The surface covered by the binder was a stretch of β-strands and adjoining loops on small ribosomal subunit protein uS17 from Flavobacteriales. It was rich in lysine, with aliphatic and small polar side chains among the charges, and one strand offered a free backbone edge. The starting design, a 93-residue minibinder, paired its first strand with that edge and laid its first helix across the neighbouring strands. All structures described here were computer models, and the outcomes were predicted from them, not measured.

Target sequence: MSTRVLRKERIGIVSSNKMNKSVVISEVRKVKHPVYGKFVLKTKKYIAHDEKDECNEGDTVKIMETKPISKTKRWRIIEIIERAK

Starting binder sequence: GEEEPILNLSPEELEILREADIAAAKYLEEEPEGSEYYIYVYNPNDPDGAEDIEKQREYNAENGNERFEYNEDYYGYFVQVDDNLYIKILARQ

This is the structural model for those sequences.
């Protein structure tokens, strides 16, 4: 193994709250778009497990890469940093 | 470019992001995990954005809110979220 094993963390905004304890998280970055040459918002989607079903759209949350990858889900909610207004 | 998560958005920027992301979700339904896209927020009072808005409105009037091919790497949608809030969604293909 050439690198340390690290659990990746991401911070993002809940953009969808589905019924089955899964939420869609948008990681937002301000980047320079190669076509327009202006700073724009780049959004990347993650699907995270919300065991307590507590997340609402607009919440800022922290997710962590889950170690046991049974099949497809690789992230879980570990913290709600800030509630939506 | 520079890739830093944005944690200190102003209240106004955060609201715009939320509106844009919610609107984009309608058009990008059931995007797989790891999907990424760009959200361009256009101000009608900005000369650079006004021309693009007009071209996209004409396209949408003829085609509905149909997906368009931007180039080999991107497809997209142009969405009016509010009277003064337009977004252009570009997703990688």
């Amino acid at each position: 193994m050439s690198t340390r094993v690290l659990r990746k963390e991401r911070i993002g905004i809940v953009s969808s709250n589905k019924m089955n304890k899964s939420v869609v998280i948008s990681e937002v970055r301000k980047v320079k778009h190669p076509v327009y040459g202006k700073f724009v918002l780049k959004t990347k989607k993650y699907i995270a497990h919300d065991e307590k079903d507590e997340c609402n759209e607009g919440d800022t949350v922290k997710i962590m890469e889950t170690k046991p990858i049974s099949k497809t889900k690789r992230w879980r909610i570990i913290e709600i940093i800030e509630r939506a207004k | 470019g520079e890739e830093e998560p944005i944690l200190n958005l102003s209240p106004e920027e955060l609201e715009i992001l939320r509106e844009a992301d919610i609107a984009a979700a309608k058009y990008l339904e059931e995007e797989p995990e790891g999907s990424e896209y760009y959200i361009y927020v256009y101000n009608p009072n900005d000369p650079d954005g006004a021309e693009d808005i007009e071209k996209q409105r004409e396209y949408n009037a003829e085609n509905g809110n149909e997906r368009f091919e931007y180039n080999e790497d991107y497809y997209g949608y142009f969405v009016q979220v509010d009277d003064n809030l337009y977004i252009k969604i570009l997703a990688r293909q």

Each design was made from, and compared with, the best one up to that point, termed the baseline. Mutations always refer to the binder.

The first design, G49S, was superior to the starting sequence by the score and became the baseline. Neither glycine nor serine at this site in the second helix made a lasting contact with the target. Elsewhere, binder E3 lost its packing against target R29, and binder Y42 and K88 lost hydrogen bonds to target Y36. The contacts did not explain the gain, although replacing a flexible glycine may have steadied the helix.

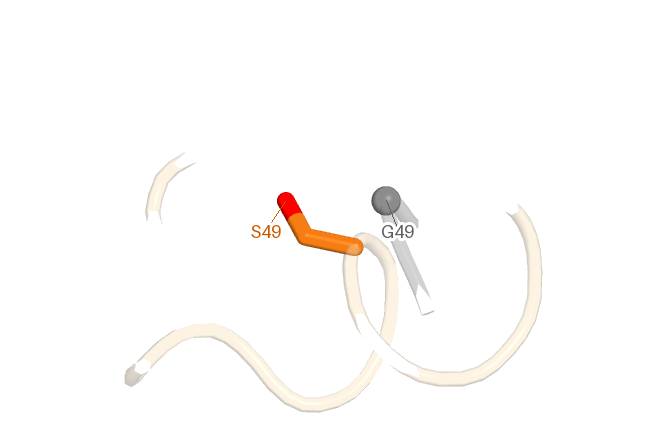
The G49S site, with the old residue in gray and the new in orange; target residues, blue in other close-ups, are too distant to be drawn. Throughout, dashed lines are the polar contacts of just the one model drawn; only those that persist from model to model count as bonds in the text.

R18K, in the first helix, was predicted to be neutral and was not retained. Arginine and lysine each formed a salt bridge with target E57, suggesting that either positive side chain could serve.

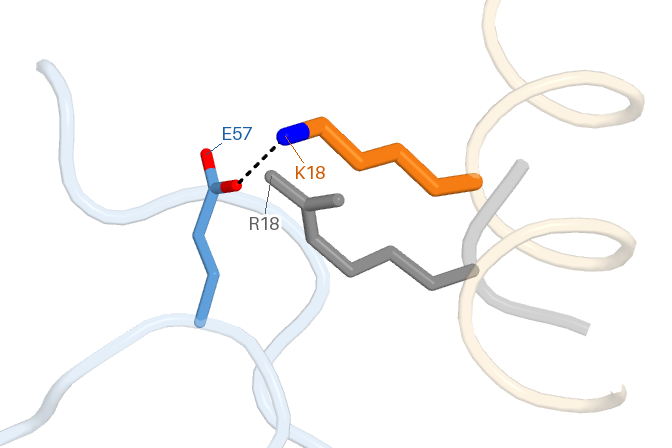
Binder mutation R18K beside target E57.

With G34D, at the beginning of the first strand, the binder was predicted to bind more weakly, and the baseline stood. The glycine had made a main-chain hydrogen bond with the backbone of target K45. The variant could not be placed reliably on the target, so its contacts were unknown. Glycine may have allowed a close approach or a backbone conformation less accessible to aspartate.

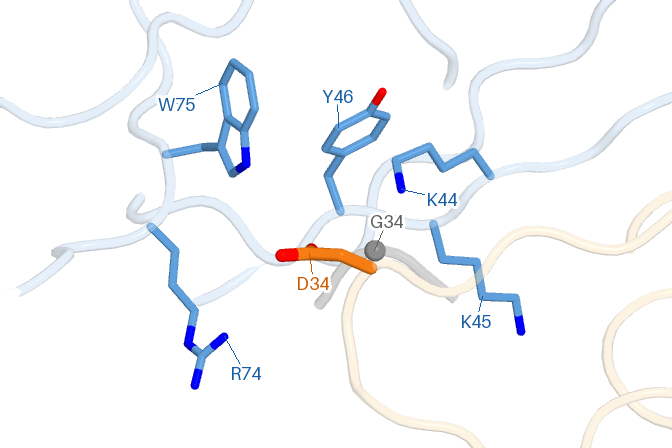
Binder mutation G34D with target K44, K45, Y46, R74 and W75.

Y37N and I39L, introduced together in the same strand, were predicted to be strongly deleterious and were discarded. Binder Y37 had paired with the backbone of target T43 and rested against that residue, while binder I39 had paired with target L41. No dependable model of the new complex emerged. Aromatic and β-branched residues generally favour strands, so the substitutions may have undermined the pairing, but their separate effects could not be told apart.

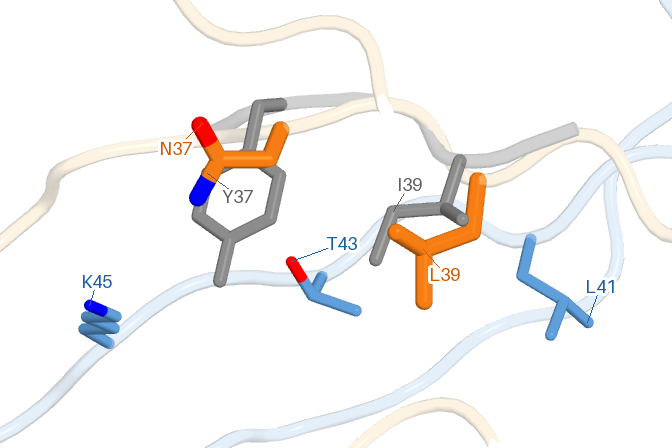
Binder mutations Y37N and I39L with target L41, T43 and K45.

The design carrying Y38R, also in the first strand, was far inferior by the score and was set aside. The tyrosine had lain against target V31, H33, V40 and K42, whereas the arginine variant's position on the target was uncertain. A plausible reading was that a flexible cation substituted poorly for a ring on this partly hydrophobic patch, particularly next to a lysine.

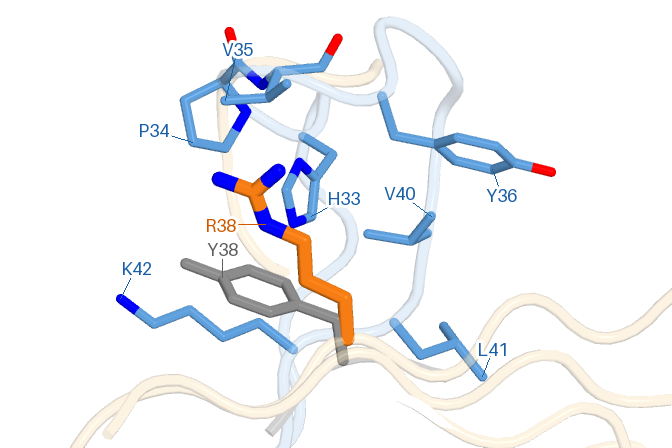
The Y38R variant superimposed on the earlier design's pose, with target residues including H33, V40 and K42.

D21V, in the first helix, was predicted to be strongly beneficial and was carried forward. The aspartate had hydrogen-bonded to target S15 and S26 and formed a salt bridge with target K45, while the valine only grazed target S15, S26 and V28. Binder E3 gained packing against target R29 and salt bridges with target R29 and K42. Meanwhile, binder I6 lost a backbone hydrogen bond with target V28, and binder Y38 lost contact with target V31 and H33. Stripping water from a carboxylate is costly, and the aspartate's polar bonds may not have repaid that cost, which a small nonpolar residue would avoid.

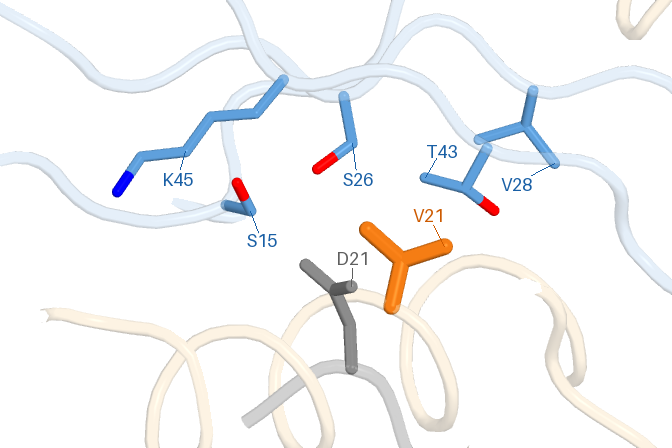
Binder mutation D21V among target S15, S26, V28, T43 and K45.

On this baseline, Y38W left the score essentially unchanged, and tyrosine was kept. Tryptophan covered target V40 and K42 just as tyrosine did. Taken with the arginine result on the previous baseline, this suggested that an aromatic face mattered more than its exact size.

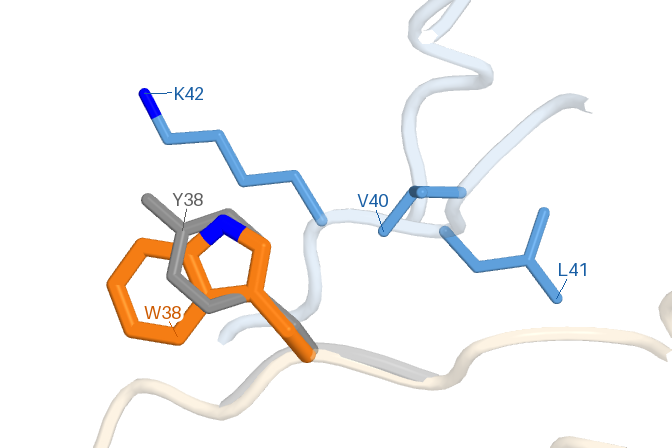
Binder mutation Y38W with target V40, L41 and K42.

The first-helix mutation L17F was predicted to be neutral and was not adopted. Leucine had touched target I13, V28 and L41, whereas phenylalanine touched target K30 and L41. Binder E33 also lost its packing against target I47. The site appeared to accept a different set of contacts without benefiting from extra bulk.

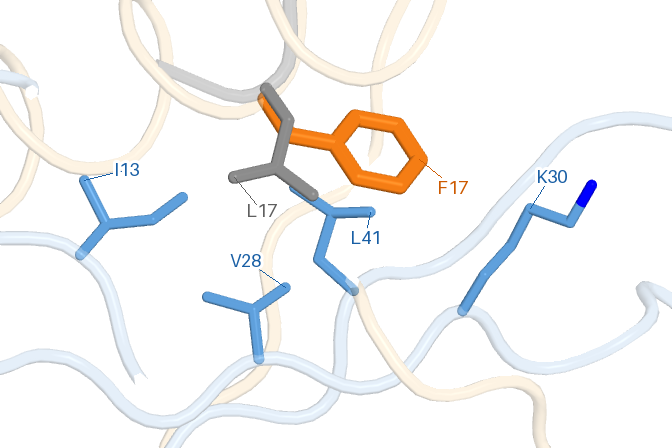
Binder mutation L17F with target I13, V28, K30 and L41.

Further along the helix, I22N gave a design predicted to bind much more weakly, so isoleucine stayed. It had packed against target E57, while asparagine made only glancing contact with target I13, V14, S15 and G58. Binder R18 gained a hydrogen bond to target T60, but binder I6, R18 and A25 lost packing against target G12, A84 and S15, respectively. These scattered losses suggested that the hydrophobic side chain helped seat the whole helix.

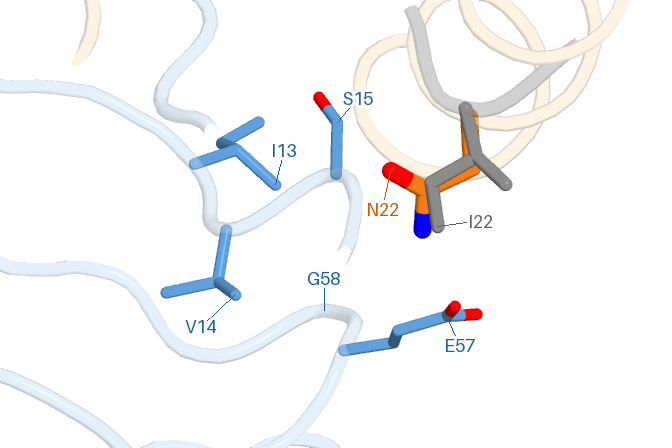
Binder mutation I22N with target I13, V14, S15, E57 and G58.

E36Q, in the first strand, was equivalent to the baseline by the score and was not kept. Glutamate and glutamine both lay against target K44, so the negative charge seemed to add little despite the adjacent lysine.

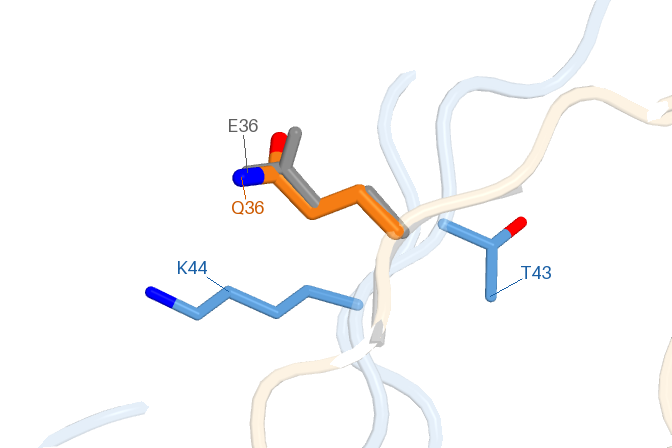
Binder mutation E36Q with target T43 and K44.

The pairing of L14W with R18S in the first helix was predicted to be deleterious and was dropped. Position 14 stayed marginal, with leucine brushing target I13 and E82 and tryptophan brushing target I13 and T60. Binder R18 had packed against target I13, G58 and A84, hydrogen-bonded to the backbone of that glycine and formed a salt bridge with target E82. Serine kept only a faint contact with target I13. Binder E3 also lost its salt bridge with target R29, and binder I6 its packing against target I11 and G12. Removal of the long basic side chain was a likely cause, though it was not tested alone.

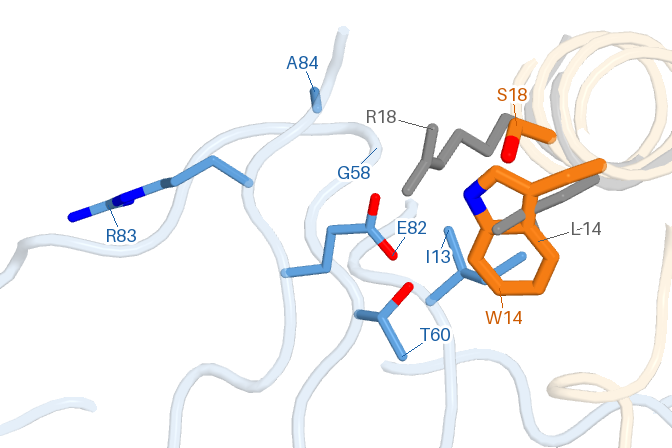
Binder mutations L14W and R18S with target I13, G58, T60, E82, R83 and A84.

A design combining E31L, in a loop, with D48Y, in the second helix, was predicted to be neutral, leaving the baseline in place. Leucine preserved the hydrogen bond from the binder's backbone to target K45, as expected of a bond that needs no particular side chain. Binder D48 had made a backbone hydrogen bond to target K38, whereas tyrosine found no persistent partner.

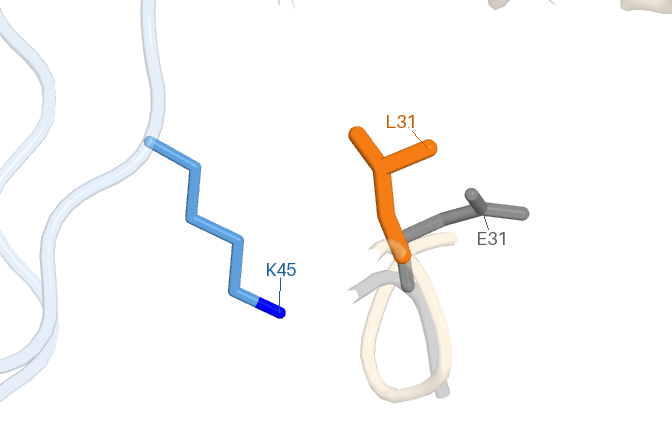
Binder mutation E31L beside target K45.

With E13Q and L17S, both in the first helix, the binder was predicted to bind more tightly, and both mutations entered the baseline. At position 13, a salt bridge with target K30 gave way to packing against the same lysine. At position 17, serine retained contact with target L41 but not with target I13 or V28. Binder V21 gained packing against target S15, while binder E33 lost a hydrogen bond to the backbone of target I47 and binder V41 lost contact with target L41. The helix may have settled differently, but the contacts offered no clear explanation, and neither mutation could be credited alone.

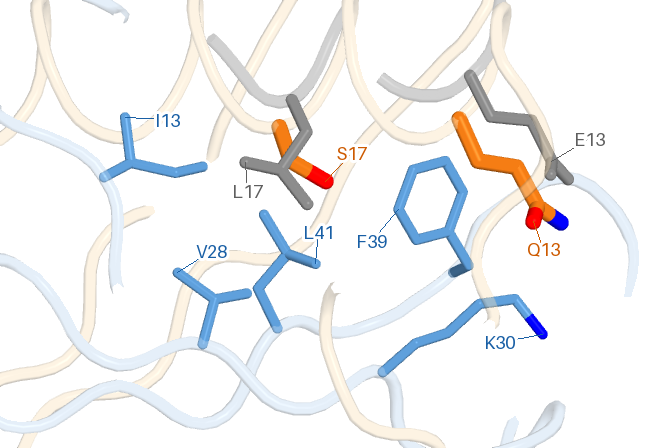
Binder mutations E13Q and L17S with target I13, V28, K30, F39 and L41.

The loop mutations L9A and E31R together made no appreciable difference to the score and were not retained. Alanine scarcely reached target K30, against which leucine had packed, and arginine maintained the backbone hydrogen bond to target K45. Binder E4 gained a salt bridge with target K30, binder P5 met target R29, and binder I6 paired with the backbone of target V28. These gains may have offset the packing that binder I6, Q13 and R18 lost against target G12, K30 and A84, respectively.

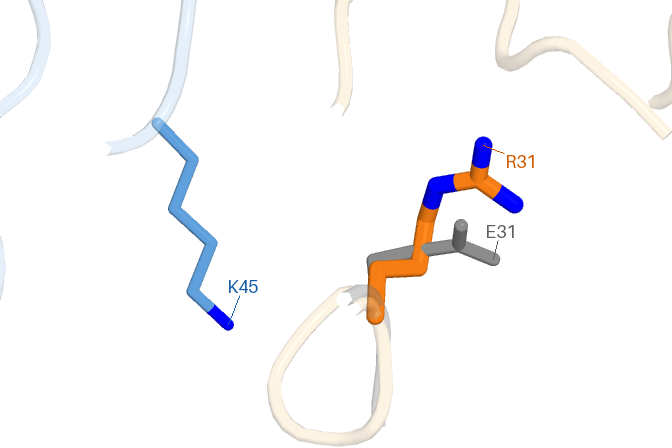
Binder mutation E31R beside target K45.

I6L, in the N-terminal loop, was predicted to be neutral, and isoleucine remained. Leucine kept the contacts with target G12, I13 and V28 but not with target I11, and binder E33 lost its packing against target I47. Either aliphatic isomer apparently suited this nonpolar patch.

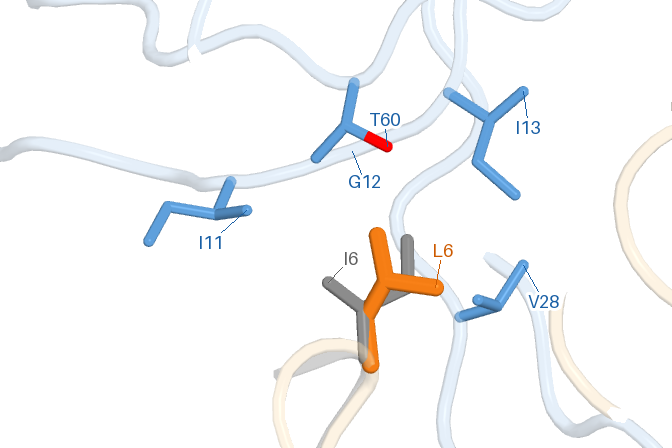
Binder mutation I6L with target I11, G12, I13, V28 and T60.

R18K, repeated on the current baseline, was predicted to bind about as tightly and was not adopted. Lysine kept the packing against target I13 and G58 and the hydrogen bond to the latter's backbone, but gave up the contact with target A84 and the salt bridge with target E82. Binder V41 regained contact with target L41. The interactions common to both basic residues thus seemed sufficient.

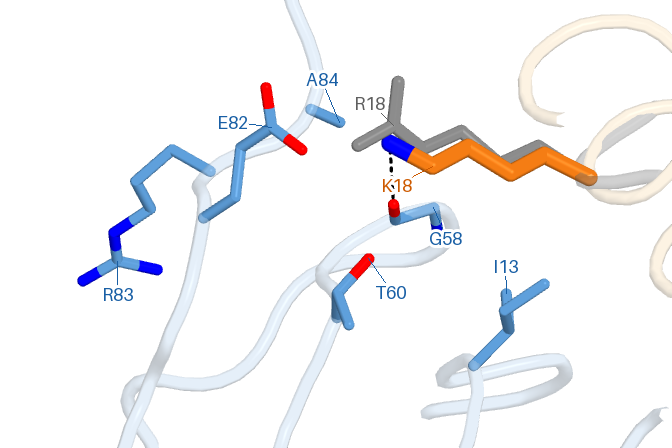
Binder mutation R18K with target I13, G58, T60, E82, R83 and A84.

Combining A25R in the first helix with E29G in the following loop produced a design inferior by the score, which was discarded. Arginine kept alanine's contact with target S15 and added one with target V24, but brought a positive charge close to target K45. Glycine lost both the glutamate's salt bridge with target K18 and its backbone hydrogen bond to target K45. Binder L28 also lost its backbone bond to target K45 and binder Q13 its contact with target K30, although binder E33 regained its bond to the backbone of target I47. Charge repulsion and a loosened loop could each have contributed.

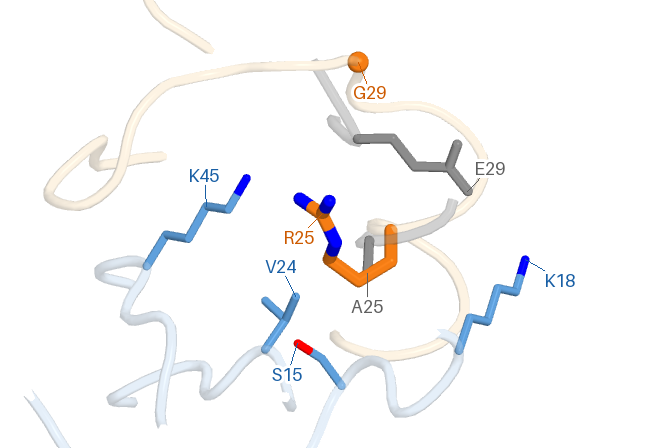
Binder mutations A25R and E29G with target S15, K18, V24 and K45.

N43L, in the loop after the first strand, was predicted to be neutral and was not kept. Neither side chain engaged the target consistently. Hydrogen bonds appeared from binder E33 to the backbone of target I47 and from the backbone of binder D48 to target K38, without evident benefit.

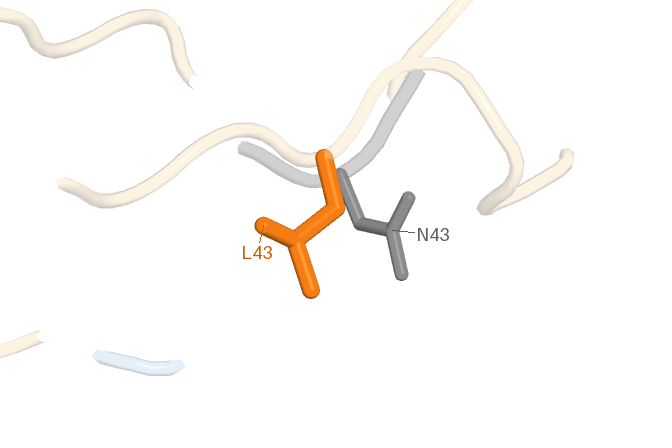
Binder mutation N43L, with no target residue near enough to be drawn.

The best design overall carried E13Q, L17S, D21V and G49S. It was far superior to the starting design by the score, and its interface was modelled with confidence.

Final binder sequence: GEEEPILNLSPEQLEISREAVIAAAKYLEEEPEGSEYYIYVYNPNDPDSAEDIEKQREYNAENGNERFEYNEDYYGYFVQVDDNLYIKILARQ

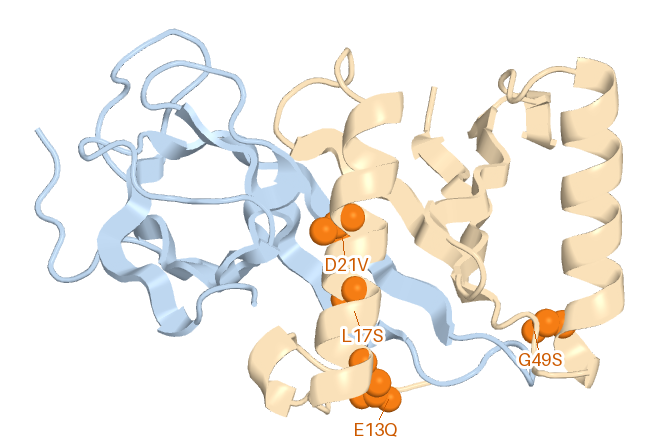
The final complex, with the target in pale blue, the binder in pale orange and the side chains that differ from the start as orange spheres.

Taken together, the predictions favoured a binder whose strand, from G34 to V41, paired with the target backbone from K45 to F39. Along that strand they favoured glycine at binder position 34, an aromatic ring at 38 against target V40 and K42, and retention of Y37 and I39, which were tested only jointly. On the binder's first helix, they favoured a small nonpolar residue at 21 facing target I13, S15 and S26, a hydrophobic residue at 22, and probably a long basic residue at 18 reaching the backbone of target G58. Binder Q13 and S17 were preferred as a pair, as was S49 away from the interface, while positions 6, 31, 36 and 43 tolerated the substitutions tried. The binder changes to avoid were aspartate at 21 or 34, asparagine at 22, arginine at 38, and the pairs Y37N with I39L, L14W with R18S, and A25R with E29G, the last of which added positive charge and removed negative charge beside the target's lysines.